Researcher: The site on this Bacillota histidine kinase sets a greasy helical patch beside several acidic side chains, so a binder has to cover one while accommodating the other. Our binder is a nanobody, and both chains are numbered sequentially, without an antibody scheme.

Target: MDSIKLTLPTKPEYVSLARLTIASVANNMGFSIGDVEDLKVAVSEACTNALNHSKNTDTTYDLTYVVENNKLVFTVTDRGIGFEPETVAKPDLNGQQLGGFGLFIIKSLMDRVEIVSERGSGTSITMIKNLSTTHEI

Starting nanobody: QVQLVESGGALVQPGGSLRLSCAASGFTTPILLARWYRQAPGKEREWVAGMVIYRGGKSYEDSVKGRFTISRDDARNTVYLQMNSLKPEDTAVYYCNVLDEGKYWGQGTQVTVSS

In silico complex, binder last:
């Protein structure tokens, strides 16, 4: 089980590094081109969420990519403002924040999404994508 | 009922151009993500291009980059694929796929590039 960890500055220009990393990892695992693109979209939305919810004192956020035999597990963790879990289940319909649309996209593209957040403590989004062409007995 | 209808597929000579359309109807929420896929006979469906509509980000498979352009008409829930400098290896059924609250596929439109 391989694990890759990144700590990125809370700046938009470094989101591309998260995308390049997930593309490399997913290609090596044998994900289809379409799934790699979905993973790139998902990690980009998760990183943007971390940027949008950071505090002035938060200069970085963390990514972890865990390679398993038939799935990729990746987590984006920030120490930002956080929120109550029930607000994630009912996104803001005012359309003011890209994070609401971003979380919806993530949930639609990934096989499983787990969100841990507490007001004042930050947010951790774990995303899981299974290999669609796994050859098992 | 939600429907996606692809159109614009045709027989065209190498070097030619086509514009595919994906007309969306029956959607009650905005389309957030659109993709084009293609499937040649006996092969798996492969991703060609994608657009994160609410943010305008576009991406392309390497073999079509610079030749194909994904776009949309904001007013009509219509997604386009402009295909220039077509090659025989672009021959396939092209499918659009969109994401709003669910994932939806069209029926496909045949593109044939042949001398």
């Amino acid at each position: 089980m391989d694990s890759i960890k990144l700590t990125l500055p809370t700046k938009p220009e470094y989101v591309s590094l998260a995308r390049l990393t997930i593309a490399s990892v997913a290609n090596n695992m044998g994900f289809s081109i379409g799934d790699v693109e979905d993973l790139k979209v998902a990690v980009s939305e998760a990183c943007t969420n971390a940027l949008n919810h950071s505090k002035n004192t938060d200069t970085t956020y963390d990514l972890t990519y865990v390679v398993e035999n038939n799935k990729l597990v990746f987590t984006v963790t920030d120490r930002g403002i956080g929120f109550e879990p029930e607000t994630v289940a009912k996104p803001d319909l005012n359309g003011q924040q890209l994070g609401g649309f971003g979380l919806f996209i993530i949930k639609s593209l990934m096989d499983r999404v787990e969100i841990v957040s507490e007001r004042g403590s930050g947010t951790s989004i774990t995303m899981i994508k299974n290999l669609s062409t796994t050859h098992e007995i | 009922q939600v429907q996606l209808v692809e159109s614009g597929g045709a027989l065209v000579q190498p070097g030619g151009s086509l514009r595919l359309s994906c007309a969306a109807s029956g959607f009650t929420t905005p389309i957030l993500l659109a993709r084009w896929y293609r499937q040649a006979p006996g092969k798996e469906r492969e991703w060609v291009a994608g657009m994160v509509i609410y943010r305008g980000g576009k991406s392309y498979e390497d073999s079509v980059k610079g030749r194909f352009t994904i776009s949309r008409d904001d007013a009509r829930n219509t997604v386009y694929l402009q295909m220039n400098s077509l090659k025989p290896e672009d021959t396939a059924v092209y499918y659009c796929n969109v994401l709003d609250e669910g994932k939806y596929w069209g029926q496909g439109t045949q593109v044939t590039v042949s001398s």

Modeller: Every structure and outcome here is computed rather than measured.

Researcher: Binder Y54 hydrogen-bonds to target E45 and lies against L98, F101 and I105. Binder R55 forms a salt bridge with E45, and D100 grazes target F104. Are Y54K, R55K and D100Y together likely to make it stickier?

Modeller: No, likely far less sticky. No reliable pose emerges. Lysine may replace the buried ring poorly, but the mutations can't be separated.

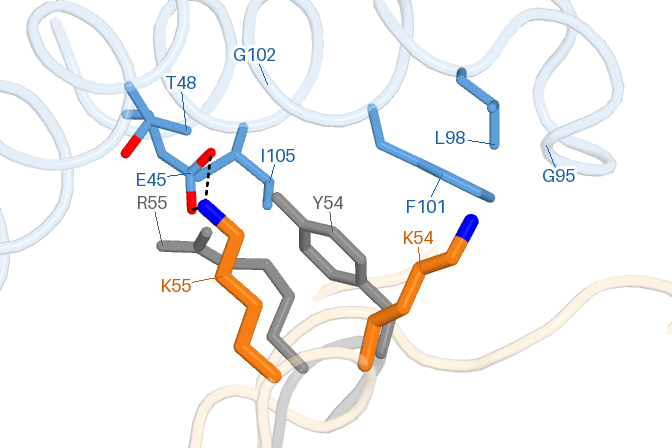
Y54K and R55K near target E45, F101 and I105, with old side chains gray, new ones orange and target residues blue. In every panel, a dashed line is a polar contact in that particular model; the text follows the consensus of the predictions, so the two can differ.

Researcher: Binder V52 touches target V41, S59 hydrogen-bonds to target E37, and L99 meets target I105 and S108. Weaker or stronger with V52K, S59H and L99V?

Modeller: Much weaker, by prediction, and its placement is uncertain. A charge against hydrophobic V41 is one suspect.

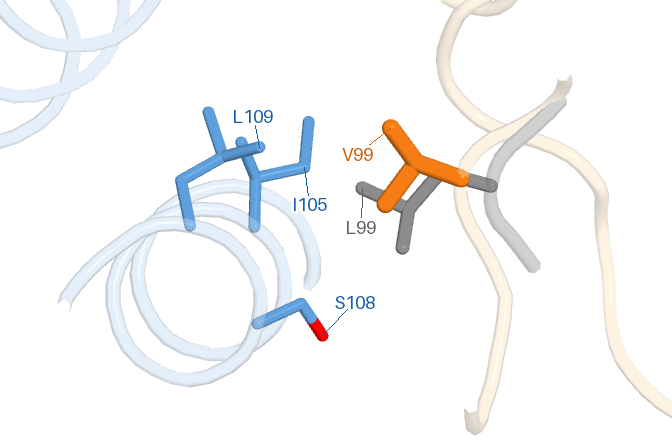
L99V laid onto the earlier design's pose, near target I105, S108 and L109.

Researcher: Is V52L alone, at that V41 contact, a neutral change?

Modeller: No, it's predicted to be very detrimental. Without a trustworthy pose, contacts can't explain why, though leucine may fit these surroundings badly.

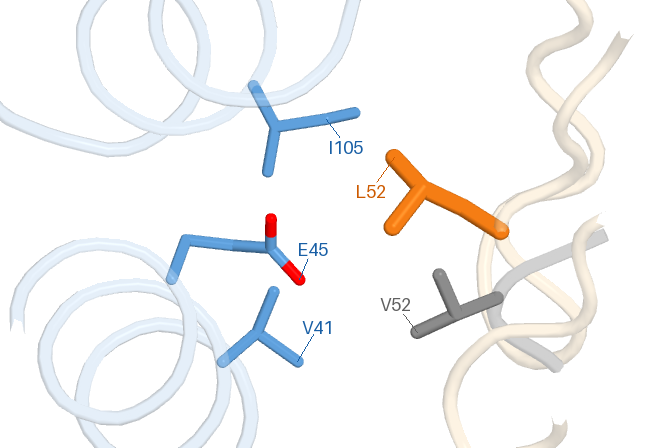
V52L near target V41, E45 and I105.

Researcher: Binder L33 rests on target L109, while I53 has no steady contact. Is V52L with L33M and I53L likely to be stickier?

Modeller: No, likely unchanged. M33 keeps L109, L52 only brushes V41, and binder L99 loses I105. The companion mutations apparently offset V52L's penalty.

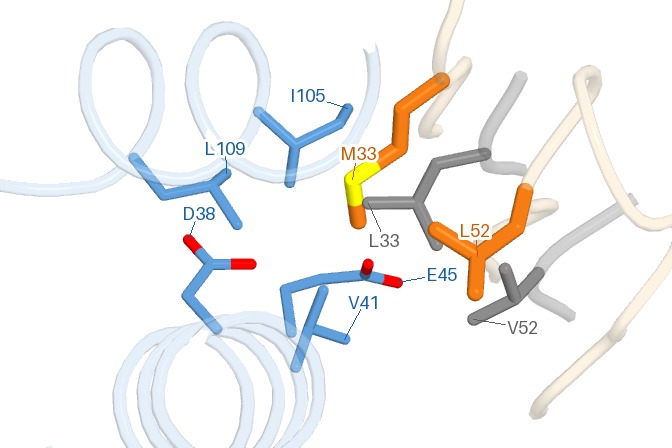
L33M and V52L near target V41, I105 and L109.

Researcher: Binder R35 pairs with target D38, and L99 touches I105 and S108. Weaker or stronger with R35K and L99M?

Modeller: Neither, in the prediction. K35 preserves the salt bridge, and M99 lies on target F104 and S108. Keeping charge and greasiness seems sufficient here.

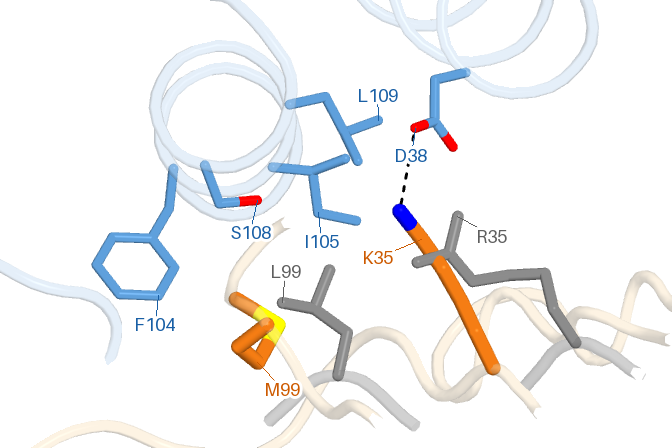
L99M and R35K near target D38, F104 and S108.

Researcher: Are V52Y and L99Y, at the contacts with V41 and with I105 and S108, neutral?

Modeller: No, they're modelled as severely detrimental, leaving no dependable pose. Either ring might crowd the target's helices.

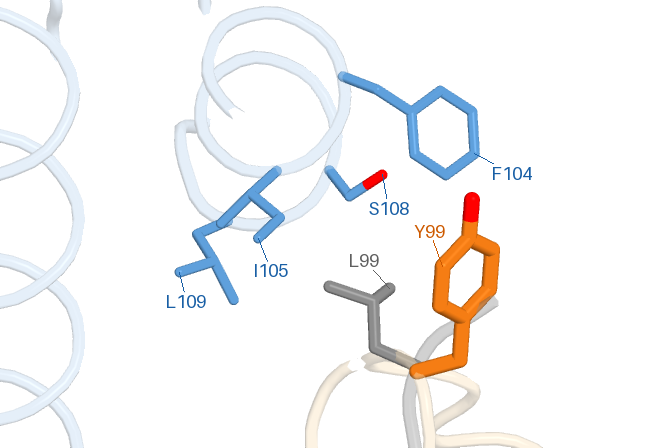
L99Y laid onto the earlier design's pose, near target F104, I105, S108 and L109.

Researcher: Binder L32 nestles against target F101, F104 and I105, V52 against V41, and Y54 against E45 and the patch. Are L32V, V52F and Y54H likely to add stickiness?

Modeller: No, likely far less sticky, with no settled pose. Shrinking two anchors while enlarging a third could spoil the fit.

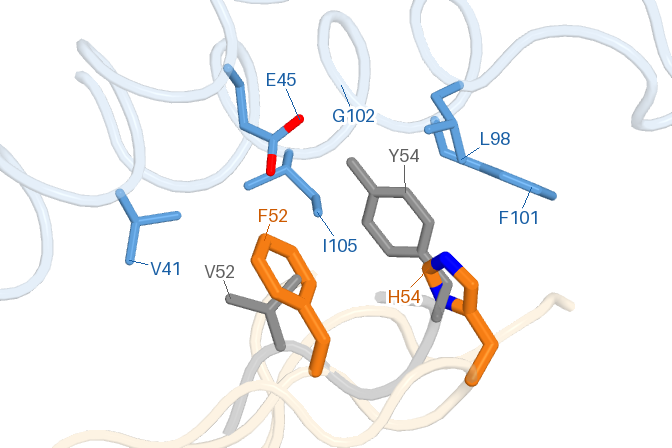
Y54H and V52F laid onto the earlier design's pose, near target V41, E45 and F101.

Researcher: The parent sequence is still the starting one, where D100 grazes F104. Weaker or stronger with D100S?

Modeller: Stronger, as predicted, so this variant becomes the parent sequence. S100 still only skims F104, while binder T29 gains target L93. Shedding a charge beside a hydrophobic ring may help.

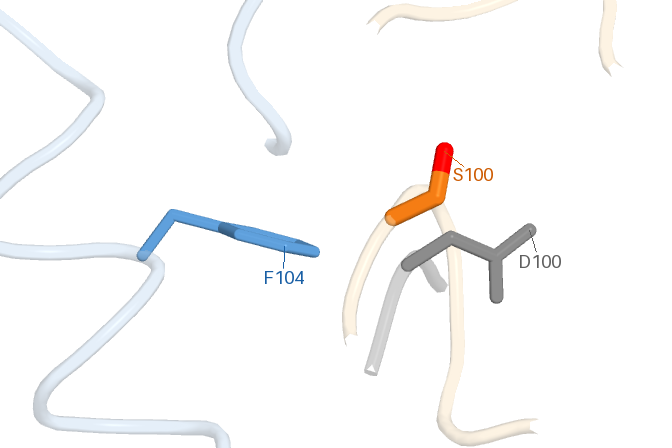
D100S beside target F104.

Researcher: T29 now touches L93, and Y54 holds E45, F101 and I105. Are T29I and Y54W neutral?

Modeller: Yes, neutral in the model. I29 reaches target P91 and F104. W54 keeps the hydrogen bond and adds target L98 and G102, and binder R55 gains target T48. Tryptophan seems able to do tyrosine's job, but the extra contact brings no evident gain.

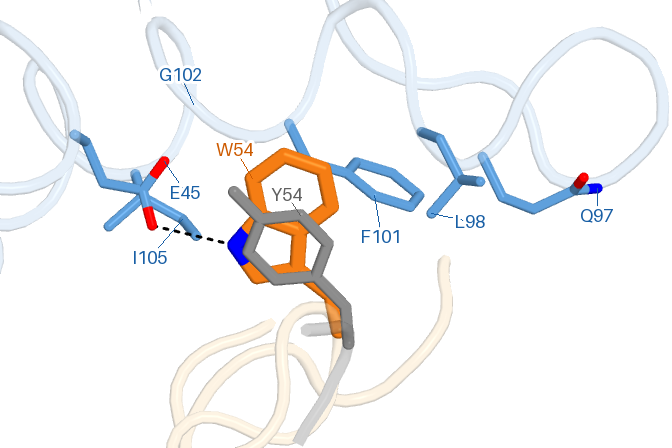
Y54W near target E45, L98, F101, G102 and I105.

Researcher: Binder L33 touches I105 and L109, L99 touches I105 and S108, and E101 brushes F104. Are L33M, L99I and E101D likely to make it stickier?

Modeller: Yes, likely stickier, and all three join the parent sequence. M33 adds target V41, I99 shifts to S108 and L109, and D101 settles against F104, although T29 loses L93. The packing may be snugger, but no single mutation earns the credit.

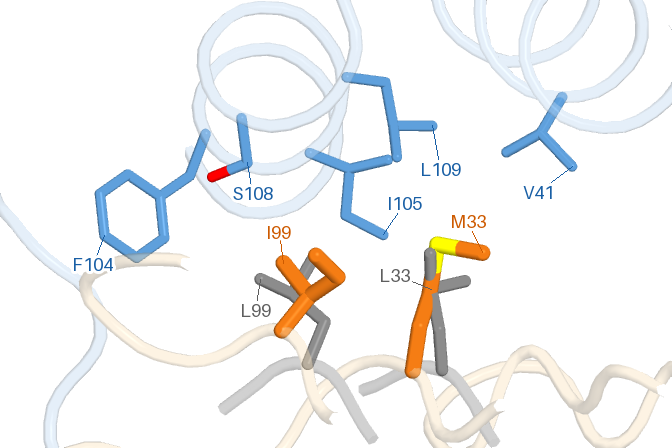
L33M and L99I near target V41, I105, S108 and L109.

Researcher: Binder T29 now skims P91 and L93, and K103 skims target S108. Weaker or stronger with T29F and K103D?

Modeller: Weaker, by prediction. F29 lies on L93 and F104, while D103 has no lasting contact. Reversing a charge near an acidic target may outweigh the added packing.

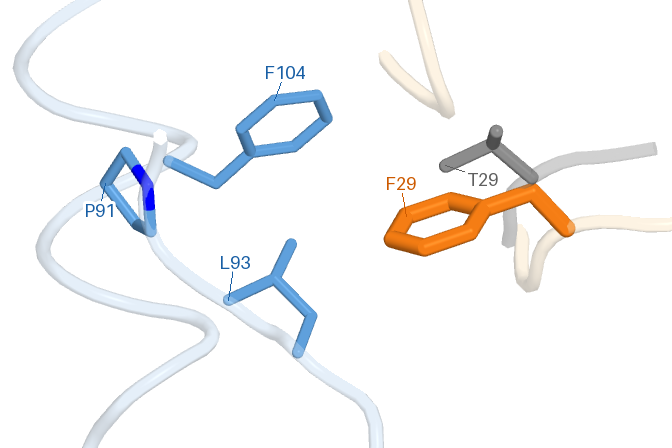
T29F near target P91, L93 and F104.

Researcher: V52 still touches V41, and binder G57 has no steady partner. Are V52L and G57T neutral?

Modeller: No, they're predicted to be beneficial, and both enter the parent sequence. L52 rests on V41, while T57 stays off the target. Binder K103 gains a hydrogen bond to the S108 backbone, and M33 gives up V41 and I105. Both backgrounds that tolerate V52L contain M33, so flexible methionine may make room, though that is unproven.

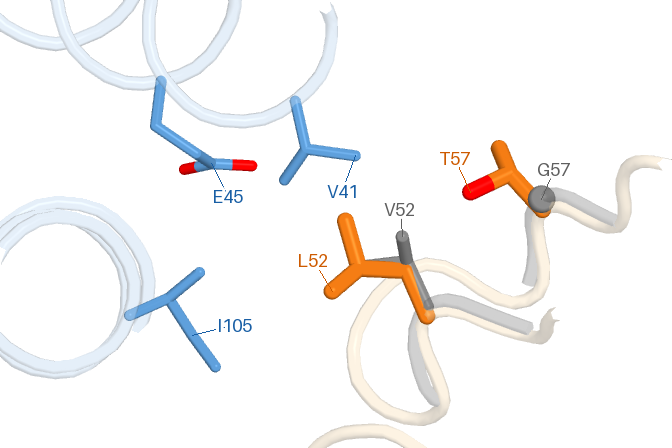
V52L and G57T near target V41, E45 and I105.

Researcher: T29 now rests on P91. Is T29S likely to make the binder stickier?

Modeller: No, likely unchanged. S29 makes no steady contact, suggesting this edge contributes little.

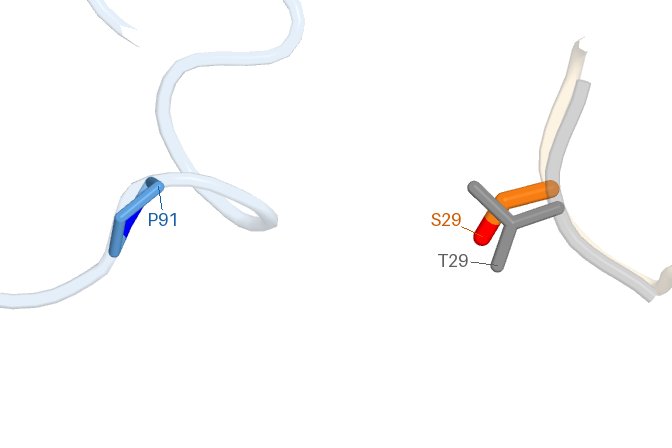
T29S near target P91.

Researcher: L52 touches V41, and binder D101 grazes target K90 and F104. Weaker or stronger with L52K and D101L?

Modeller: Much weaker, in the model. K52 still meets V41 and L101 reaches P91 and F104, but M33 trades L109 for V41, and R55 loses its packing against E45. Burying lysine's charge could be costly, as could removing the acid near K90.

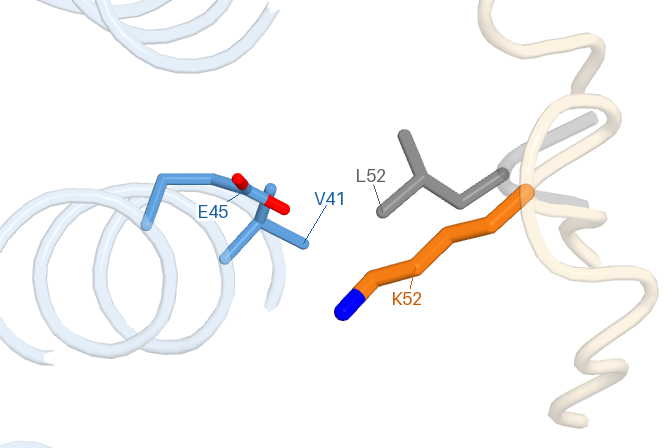
L52K near target V41 and E45.

Researcher: Y54 hydrogen-bonds to E45 and covers F101 and I105. Is Y54Q neutral?

Modeller: No, it's predicted to be detrimental. Q54 retains only F101, and R55 again stops packing against E45. Glutamine apparently can't match an aromatic ring's combination of reach and broad surface.

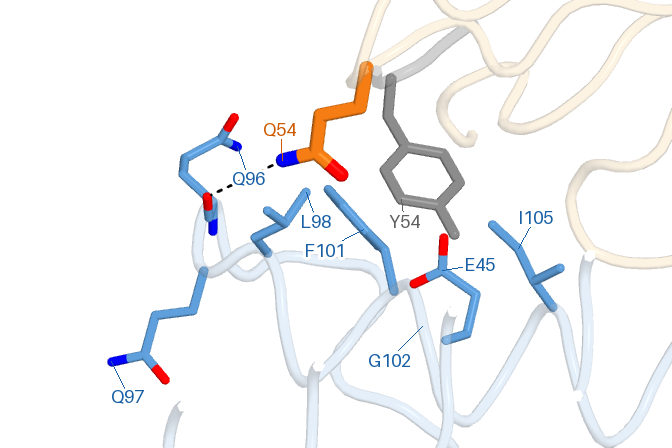
Y54Q near target E45, F101 and I105.

Researcher: Which design comes out best, and what does this target want?

Modeller: The variant carrying L33M, V52L, G57T, L99I, D100S and E101D. It is predicted to bind far better than the start, with moderate confidence in its interface.

Final nanobody: QVQLVESGGALVQPGGSLRLSCAASGFTTPILMARWYRQAPGKEREWVAGMLIYRGTKSYEDSVKGRFTISRDDARNTVYLQMNSLKPEDTAVYYCNVISDGKYWGQGTQVTVSS

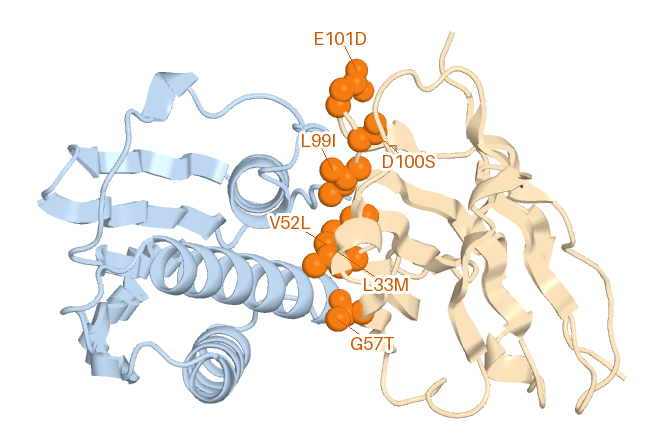
The final complex, with the target pale blue, the binder pale orange and side chains that differ from the start as orange spheres.

Modeller: The predictions favor aliphatic side chains at binder positions 32, 33, 52 and 99, covering target V41, F101, F104, I105 and L109. Position 54 suits tyrosine or tryptophan, which can lie on that patch while hydrogen-bonding to E45. Position 100 does better with serine than aspartate, and 29 is fairly forgiving.

Around the patch, the favored design places positive charges at binder 35, 55 and 103, facing target D38, E45 and E136, while framework W47 covers target I33, G34 and E37.

The predictions disfavor glutamine at 54. They also argue against lysine at 52, rings at 52 or 99 and an acid at 103, though those appear only in combinations. Even leucine at 52 is favored only in the right company.